The target was a DUF1844 domain-containing protein from a Deltaproteobacteria bacterium: MPEAEASPASNDTQAQPQETQAFKAFSQGREAAPEITFSTFVVGLSTQALVHLGELPDPHTNQPAADLSAAQQLIDIIAMLEQKTRGNLDRDEQTMLEAILFELRMKYVERARH

The starting binder was a nanobody, numbered here sequentially along its chain: QVKLQESGGGLVQPGESLTLSCAVSVRGSKHPPAGWYRQAPGKQREMVASIISDSLILYLDSVKGRFTVSRDNTKNTVKLQMNSLKPEDTAIYYCNALDVSGFNVEAYWGQGTQVTVSS

Predicted complex (target, then binder):
Amino acid sequence: MPEAEASPASNDTQAQPQETQAFKAFSQGREAAPEITFSTFVVGLSTQALVHLGELPDPHTNQPAADLSAAQQLIDIIAMLEQKTRGNLDRDEQTMLEAILFELRMKYVERARH
Amino acid sequence: QVKLQESGGGLVQPGESLTLSCAVSVRGSKHPPAGWYRQAPGKQREMVASIISDSLILYLDSVKGRFTVSRDNTKNTVKLQMNSLKPEDTAIYYCNALDVSGFNVEAYWGQGTQVTVSS
């Protein structure tokens, strides 16, 4: 009756690593620890891309901070996330990603012409 | 630093309207990315509408044409106008705002306001 029989059944999803349990233990007592979602993360990345495209001022200096190289890098990161998550997003997440990429790429091209 | 306060929820009949409002203050920014998410019982929180900039506003497909998100810069508020409400819109609605610094993204949430559309 080896313990290996339980592995194939895999109802033991306690495959949570020790570092994950430790992280949860130390982080869960923090006040105002907001939850991050896939959507809020991608919206955040797109906001930084808009700052680098000159569409928004830097939120901490309130000064223009255009940097097309950084904008391209962020757009490429978002595109990589879309590819890596394909088949694993709900329909609304996928639609949001596509809309963001379309808009950022269009703004990049408009900015690059000038 | 970031303070979010939602208002405007309630119980309505199908087809009626509600306006949700959220006071949003983020360190150093007058126009932080902000939006509305919702969570029905037993479901994950989903984006309903988000203002990233004046030229990049996103909506959940099922609410397009019925909901409008907007920002009132004089009051530092973000509003969600919800028209033609349906029972499937029943959820707790959360205001969200982002404090973005470099590659650091911190998401802030309000306490939530209940919207119930009777079936």

The site was largely helical. One target stretch presented T40, V43, T47 and Q48, followed by a loop containing L56 and P59, while another presented D92, M96, I100 and E103. The nanobody met this surface with both its CDR loops and its framework. All structures and effects described here came from computation rather than experiment.

The first design replaced S with T at position 53 in CDR2, where the serine rested against target L56. The replacement was predicted to be tolerated. Threonine kept that contact, apparently gaining little from its extra methyl group, and binder S55 lost its hydrogen bond to target K107. The starting design remained the running best.

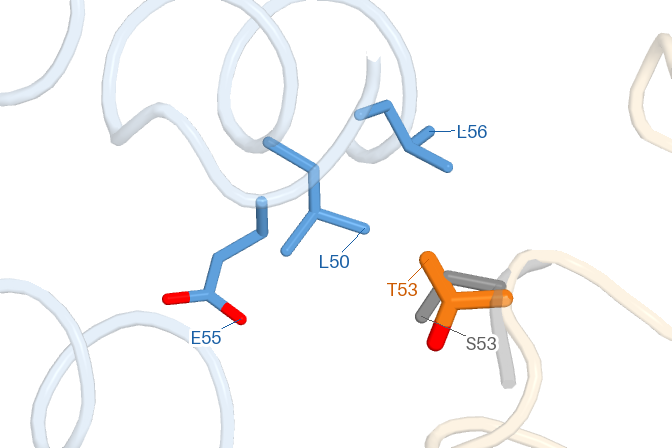
S to T at position 53 near target L50, E55 and L56, with the old side chain gray, the new one orange and target residues blue. Throughout, dashed lines are the polar contacts of just the one model drawn; a bond that most other predictions lack is treated as absent in the text.

Four replacements came together next: G to N at position 28, S to A at 50, D to N at 99 and S to A at 101. Binder D99 had hydrogen-bonded to target H60, while the others only grazed the target. The set made no appreciable difference in silico and was dropped. The H60 bond disappeared and binder D61 gained one to target T95, perhaps an even trade.

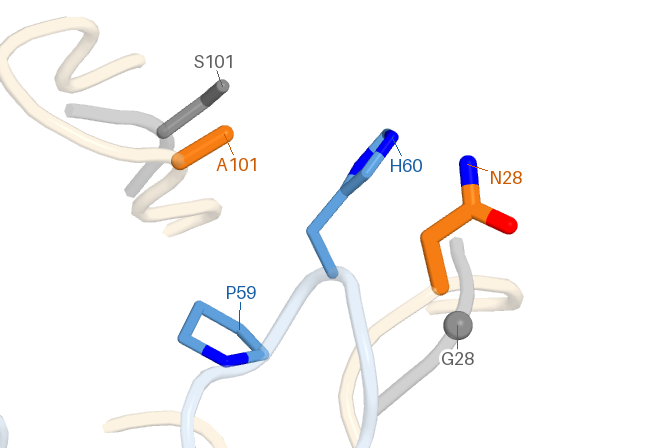
S to A at position 101 and G to N at position 28, with target P59 and H60.

G to S at position 28 altered a CDR1 residue that brushed target P59 and N62. This was predicted to be neutral and was not kept. Serine still hardly reached P59, suggesting a position too peripheral to matter much.

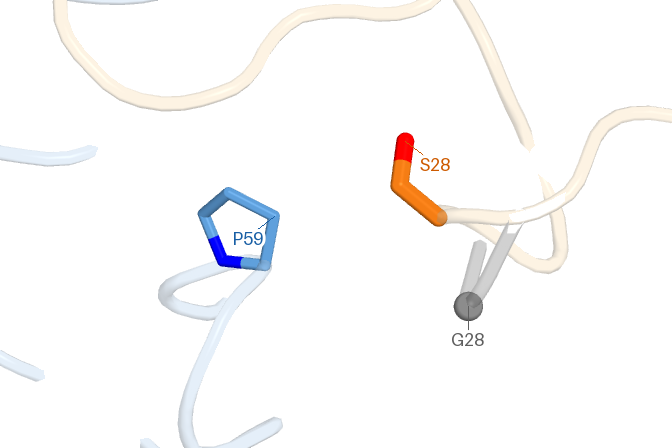
G to S at position 28, beside target P59.

In CDR2, I to L at position 52 reshaped a side chain lying against target V43, T47 and I100. The design drew level with the running best in silico, without displacing it. Leucine touched target V43 and L50, and several CDR3 contacts rearranged. Either isomer seemed able to cover this largely nonpolar patch.

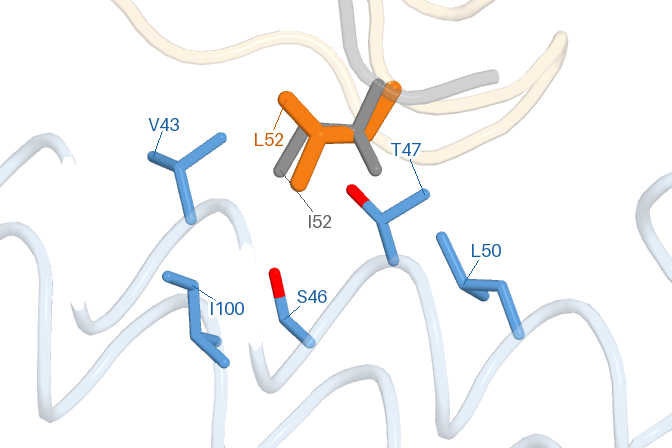
I to L at position 52, among target V43, S46, T47, L50 and I100.

Another design combined S to Y at position 55, L to F at 98, S to Q at 101 and V to Q at 105. The old residues had, respectively, hydrogen-bonded to target K107, packed on V43, skimmed Q48 and H60, and leaned on G44. The combination was predicted to be tolerated but was not adopted. Binder F98 spread across target T40, V43 and G44, Y55 lay against target K107, and Q101 reached target P59. Lost packing by binder S53, V100 and F103 may have offset these additions.

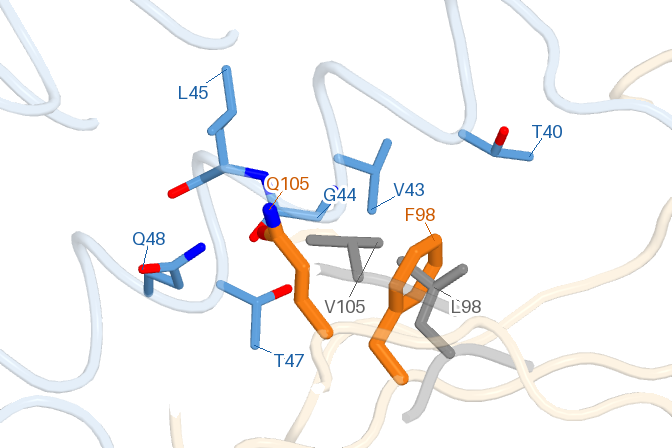
V to Q at position 105 and L to F at position 98, with target T40, V43, G44, L45, T47 and Q48.

R to K at position 27 changed a CDR1 residue that scarcely met target P59. The predicted effect was negligible, so arginine stayed. Lysine preserved the charge and made no lasting contact, as might be expected at the rim of an interface.

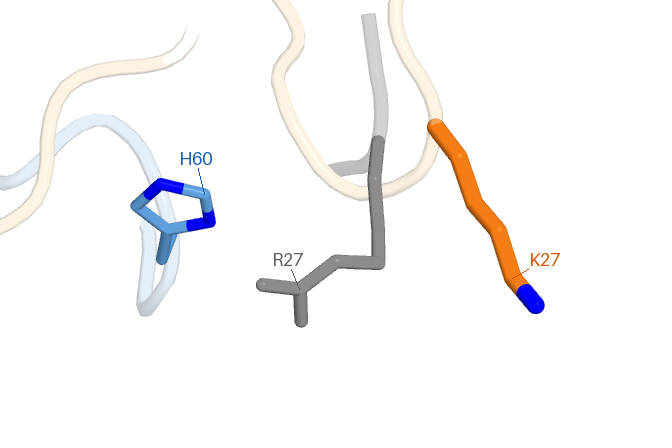
R to K at position 27, with target H60.

Back in CDR2, L to F at position 56 enlarged a residue that packed against target E103. This design outperformed the running best in silico by a wide margin and took its place. Phenylalanine touched target I100 as well as E103. Its broad ring probably buried more of the helix's nonpolar surface, outweighing the loss of binder S55's hydrogen bond to target K107 and binder V100's contact with target T47.

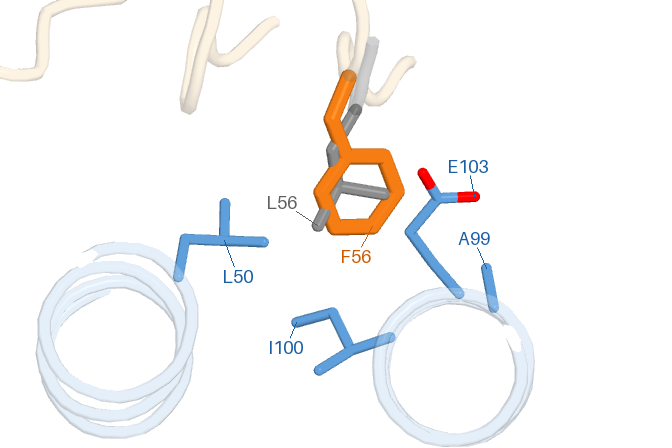
L to F at position 56, facing target L50, A99, I100 and E103.

With F56 in place, N to G at position 104 removed a CDR3 side chain that had no stable target contact. The replacement was predicted to be damaging and was discarded. Glycine made no contact either, but binder D99 lost its hydrogen bond to target H60, while binder S101 gained a backbone bond to target Q48. Added loop flexibility may have been responsible, though the contacts did not settle it.

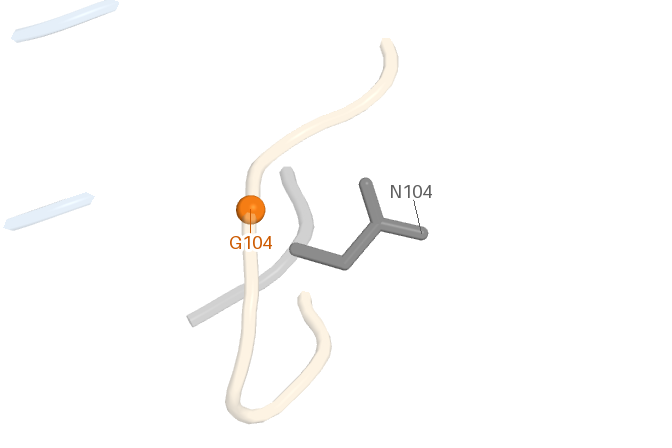
N to G at position 104, with no target residue close enough to be drawn.

F to P at position 56 exchanged the ring that lay on target I100 and E103. The design underperformed severely in silico, and phenylalanine was retained. No reliable bound arrangement emerged. Proline offers less surface, lacks a backbone NH and restricts the chain, so it may have both removed packing and distorted CDR2.

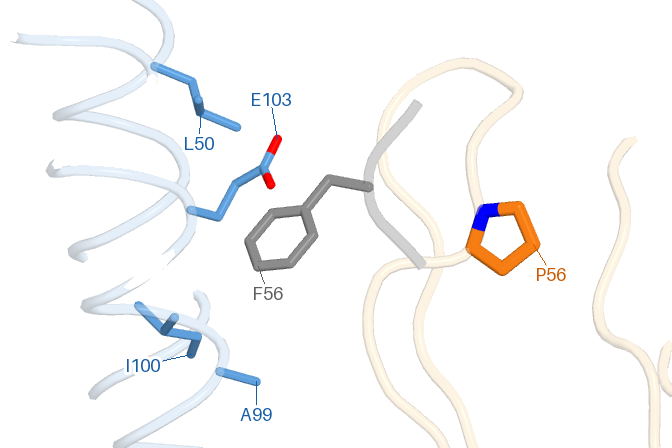
F to P at position 56, laid onto the earlier pose, with target L50, A99, I100 and E103.

Next door, S to K at position 55 replaced a serine that now only brushed target E103 and K107. It was predicted to be tolerated, leaving the running best unchanged. Lysine formed no persistent salt bridge or other contact, and probably pointed into solvent.

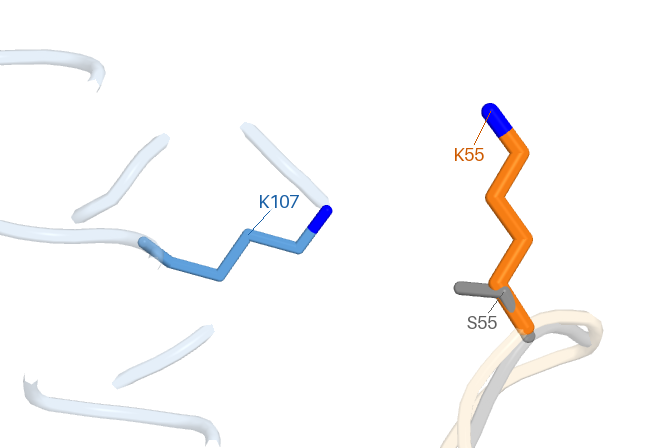
S to K at position 55, near target K107.

P to Y at position 32 involved a CDR1 residue with no steady hold on the target. The replacement was predicted to be advantageous and joined the running best. Tyrosine itself made no steady contact, but binder S29 now hydrogen-bonded to the backbone of target P59, and binder H31 packed on target P57. Removing proline plausibly let CDR1 settle against the target loop.

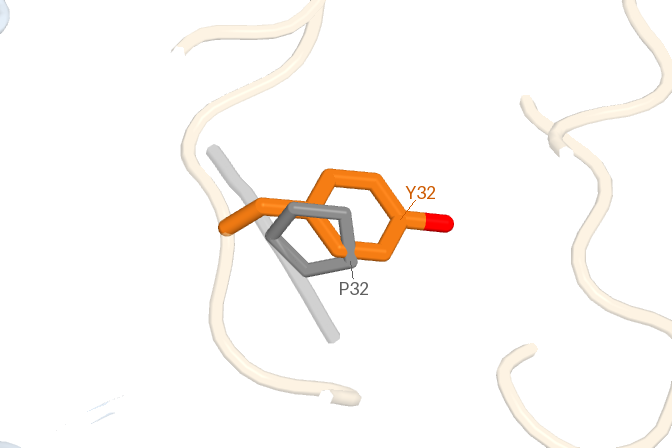
P to Y at position 32, with no target residue within drawing range.

The next design carried P to L at position 33, N to I at 96, L to R at 98 and V to L at 100. Binder P33 had rested on target T47, N96 had grazed target T40, and L98 had covered target T40 and V43. Binder V100 had packed on target G44 and Q48, with a backbone hydrogen bond to H60. The set was predicted to be strongly damaging and was rejected. Binder L33 still touched target T47, but R98 traded its packing for a hydrogen bond to the target T40 backbone, and L100 moved to target L56 and P59. Placing a charge near nonpolar V43 was a plausible cost, although no replacement was isolated.

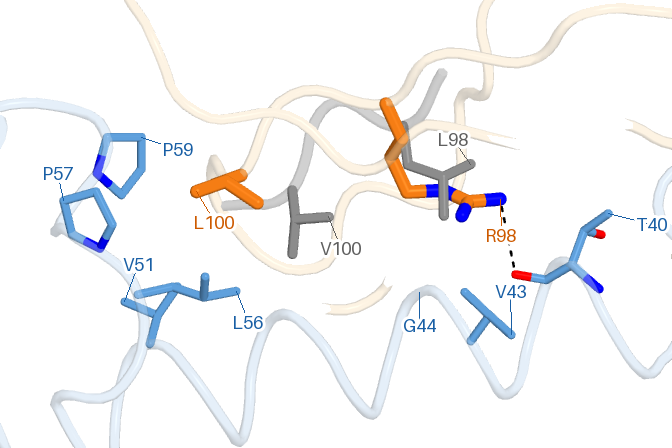
V to L at position 100 and L to R at position 98, with the old binder laid onto the new pose beside target T40, V43, G44, V51, L56, P57 and P59.

I to A at position 52 was paired with V to F at position 100. The isoleucine had covered target V43, T47 and I100, and the valine had met target G44, Q48 and H60. This pair underperformed in silico and was set aside. Phenylalanine packed on target T47, Q48 and P59 and kept the H60 bond, whereas alanine hardly reached the target. A gap at position 52 was a reasonable explanation, but the bulkier CDR3 could also have contributed.

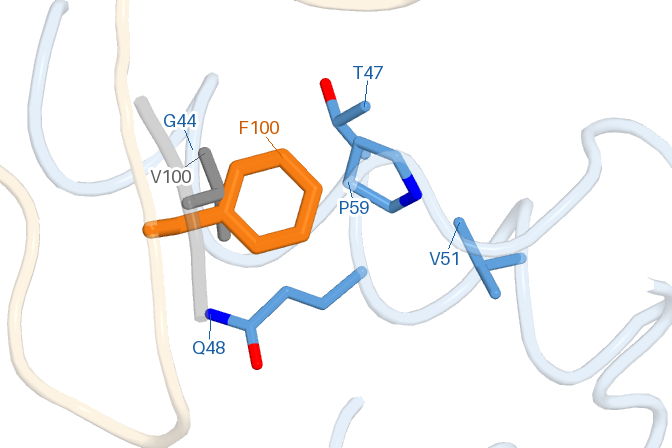
V to F at position 100, with target G44, T47, Q48, V51 and P59.

A further design brought H to D at position 31, I to L at 52, V to A at 105 and A to Q at 107. Binder H31 had touched target P57 and hydrogen-bonded to N62, I52 had covered target V43, T47 and I100, and V105 had met target F41 and G44. Binder A107 had no regular partner. Together the replacements outperformed the running best in silico, and all were carried forward. The pose shifted: binder Y32 now packed on target L56 and P57 and hydrogen-bonded to the P57 backbone. Binder Q107 bonded to the target T40 backbone, A105 sat against target G44 and T47, D31 stayed on target P57, and L52 touched target V43. A smaller residue at 105 and a longer polar one at 107 may have reseated the binder, though the credit belonged to the group.

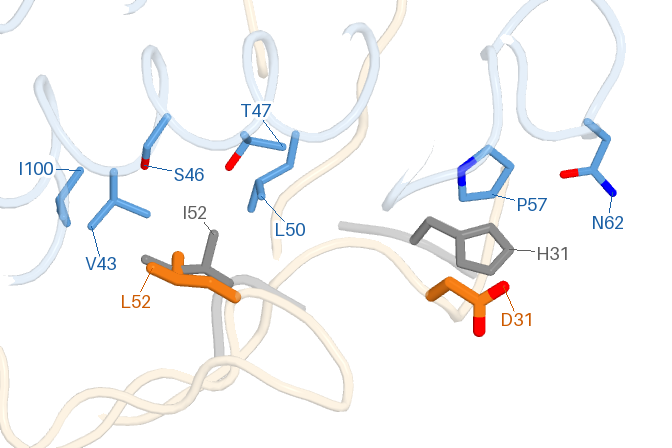
I to L at position 52 and H to D at position 31, with target V43, S46, T47, L50, P57, N62 and I100.

S to T at position 53 then returned alongside F to Y at position 103. The serine had only skimmed target E55 and L56, and the phenylalanine target Q48. The pair was predicted to be advantageous and became the running best. Threonine packed on target L50 and L56, while tyrosine remained marginal. The shifted pose may have given threonine's methyl group a use it had lacked earlier, but a contribution from tyrosine could not be excluded.

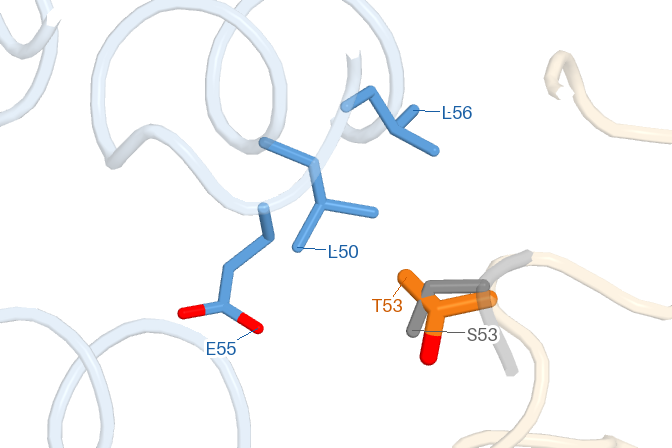
S to T at position 53 in the newer background, with target L50, E55 and L56.

Another set comprised P to S at position 33, L to I at 52, T to D at 53 and L to Y at 98. In that order, the old residues had packed on target T47 and L56, on I100, on L50 and L56, and on V43 and T47. The design fell far short of the running best in silico and was not kept. Binder D53 gained a salt bridge to target K107, but sat against target L50 and L56 and near the like charge of E55. Binder S33 and Y98 hydrogen-bonded to target T47 and the T40 backbone, respectively, and I52 met target V43 and L50. The new bonds may not have repaid the cost of burying polar groups, though no single replacement could be blamed.

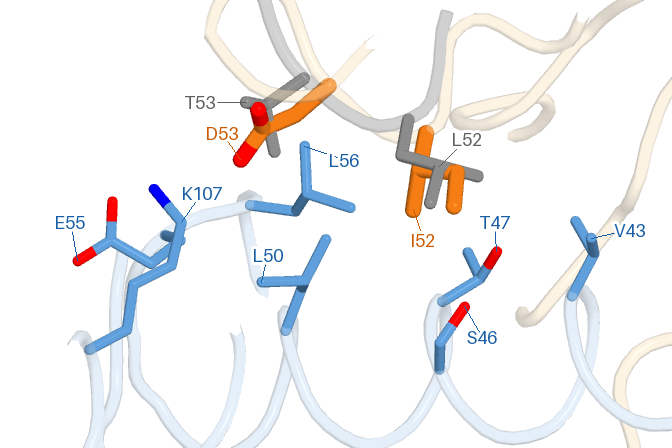
T to D at position 53 and L to I at position 52, with target V43, S46, T47, L50, E55, L56 and K107.

The best design overall carried D31, Y32, L52, T53, F56, Y103, A105 and Q107, and it far outperformed the starting nanobody in silico, with a confidently modelled interface: QVKLQESGGGLVQPGESLTLSCAVSVRGSKDYPAGWYRQAPGKQREMVASILTDSFILYLDSVKGRFTVSRDNTKNTVKLQMNSLKPEDTAIYYCNALDVSGYNAEQYWGQGTQVTVSS

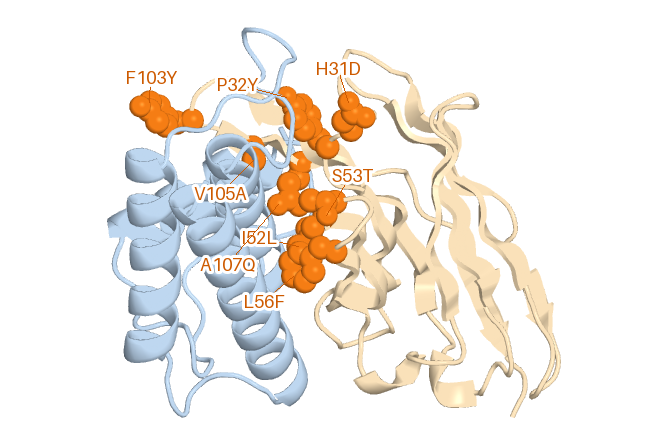
The final complex, with the target pale blue, the binder pale orange and side chains that differ from the start as orange spheres.

The predictions favored a binder that covered this target's nonpolar surface closely. The clearest preference was for an aromatic ring at binder position 56, against target I100 and E103, with proline to be avoided there. Around it, the favored designs had leucine or isoleucine at 52, a small uncharged residue at 53, and P33 and L98 over target T47. Framework Y37, M47, L58 and W109 supplied further packing, although they were never varied. Tyrosine was preferred to proline at 32, by the target's L56 and P57, and small A105 with hydrogen-bonding Q107 suited the helix as part of a group. The replacements tried at 27, 28 and 55 mattered little. The predictions argued against glycine at 104 and, less certainly because they came in combinations, against alanine at 52, aspartate at 53, arginine or tyrosine at 98, and replacing P33.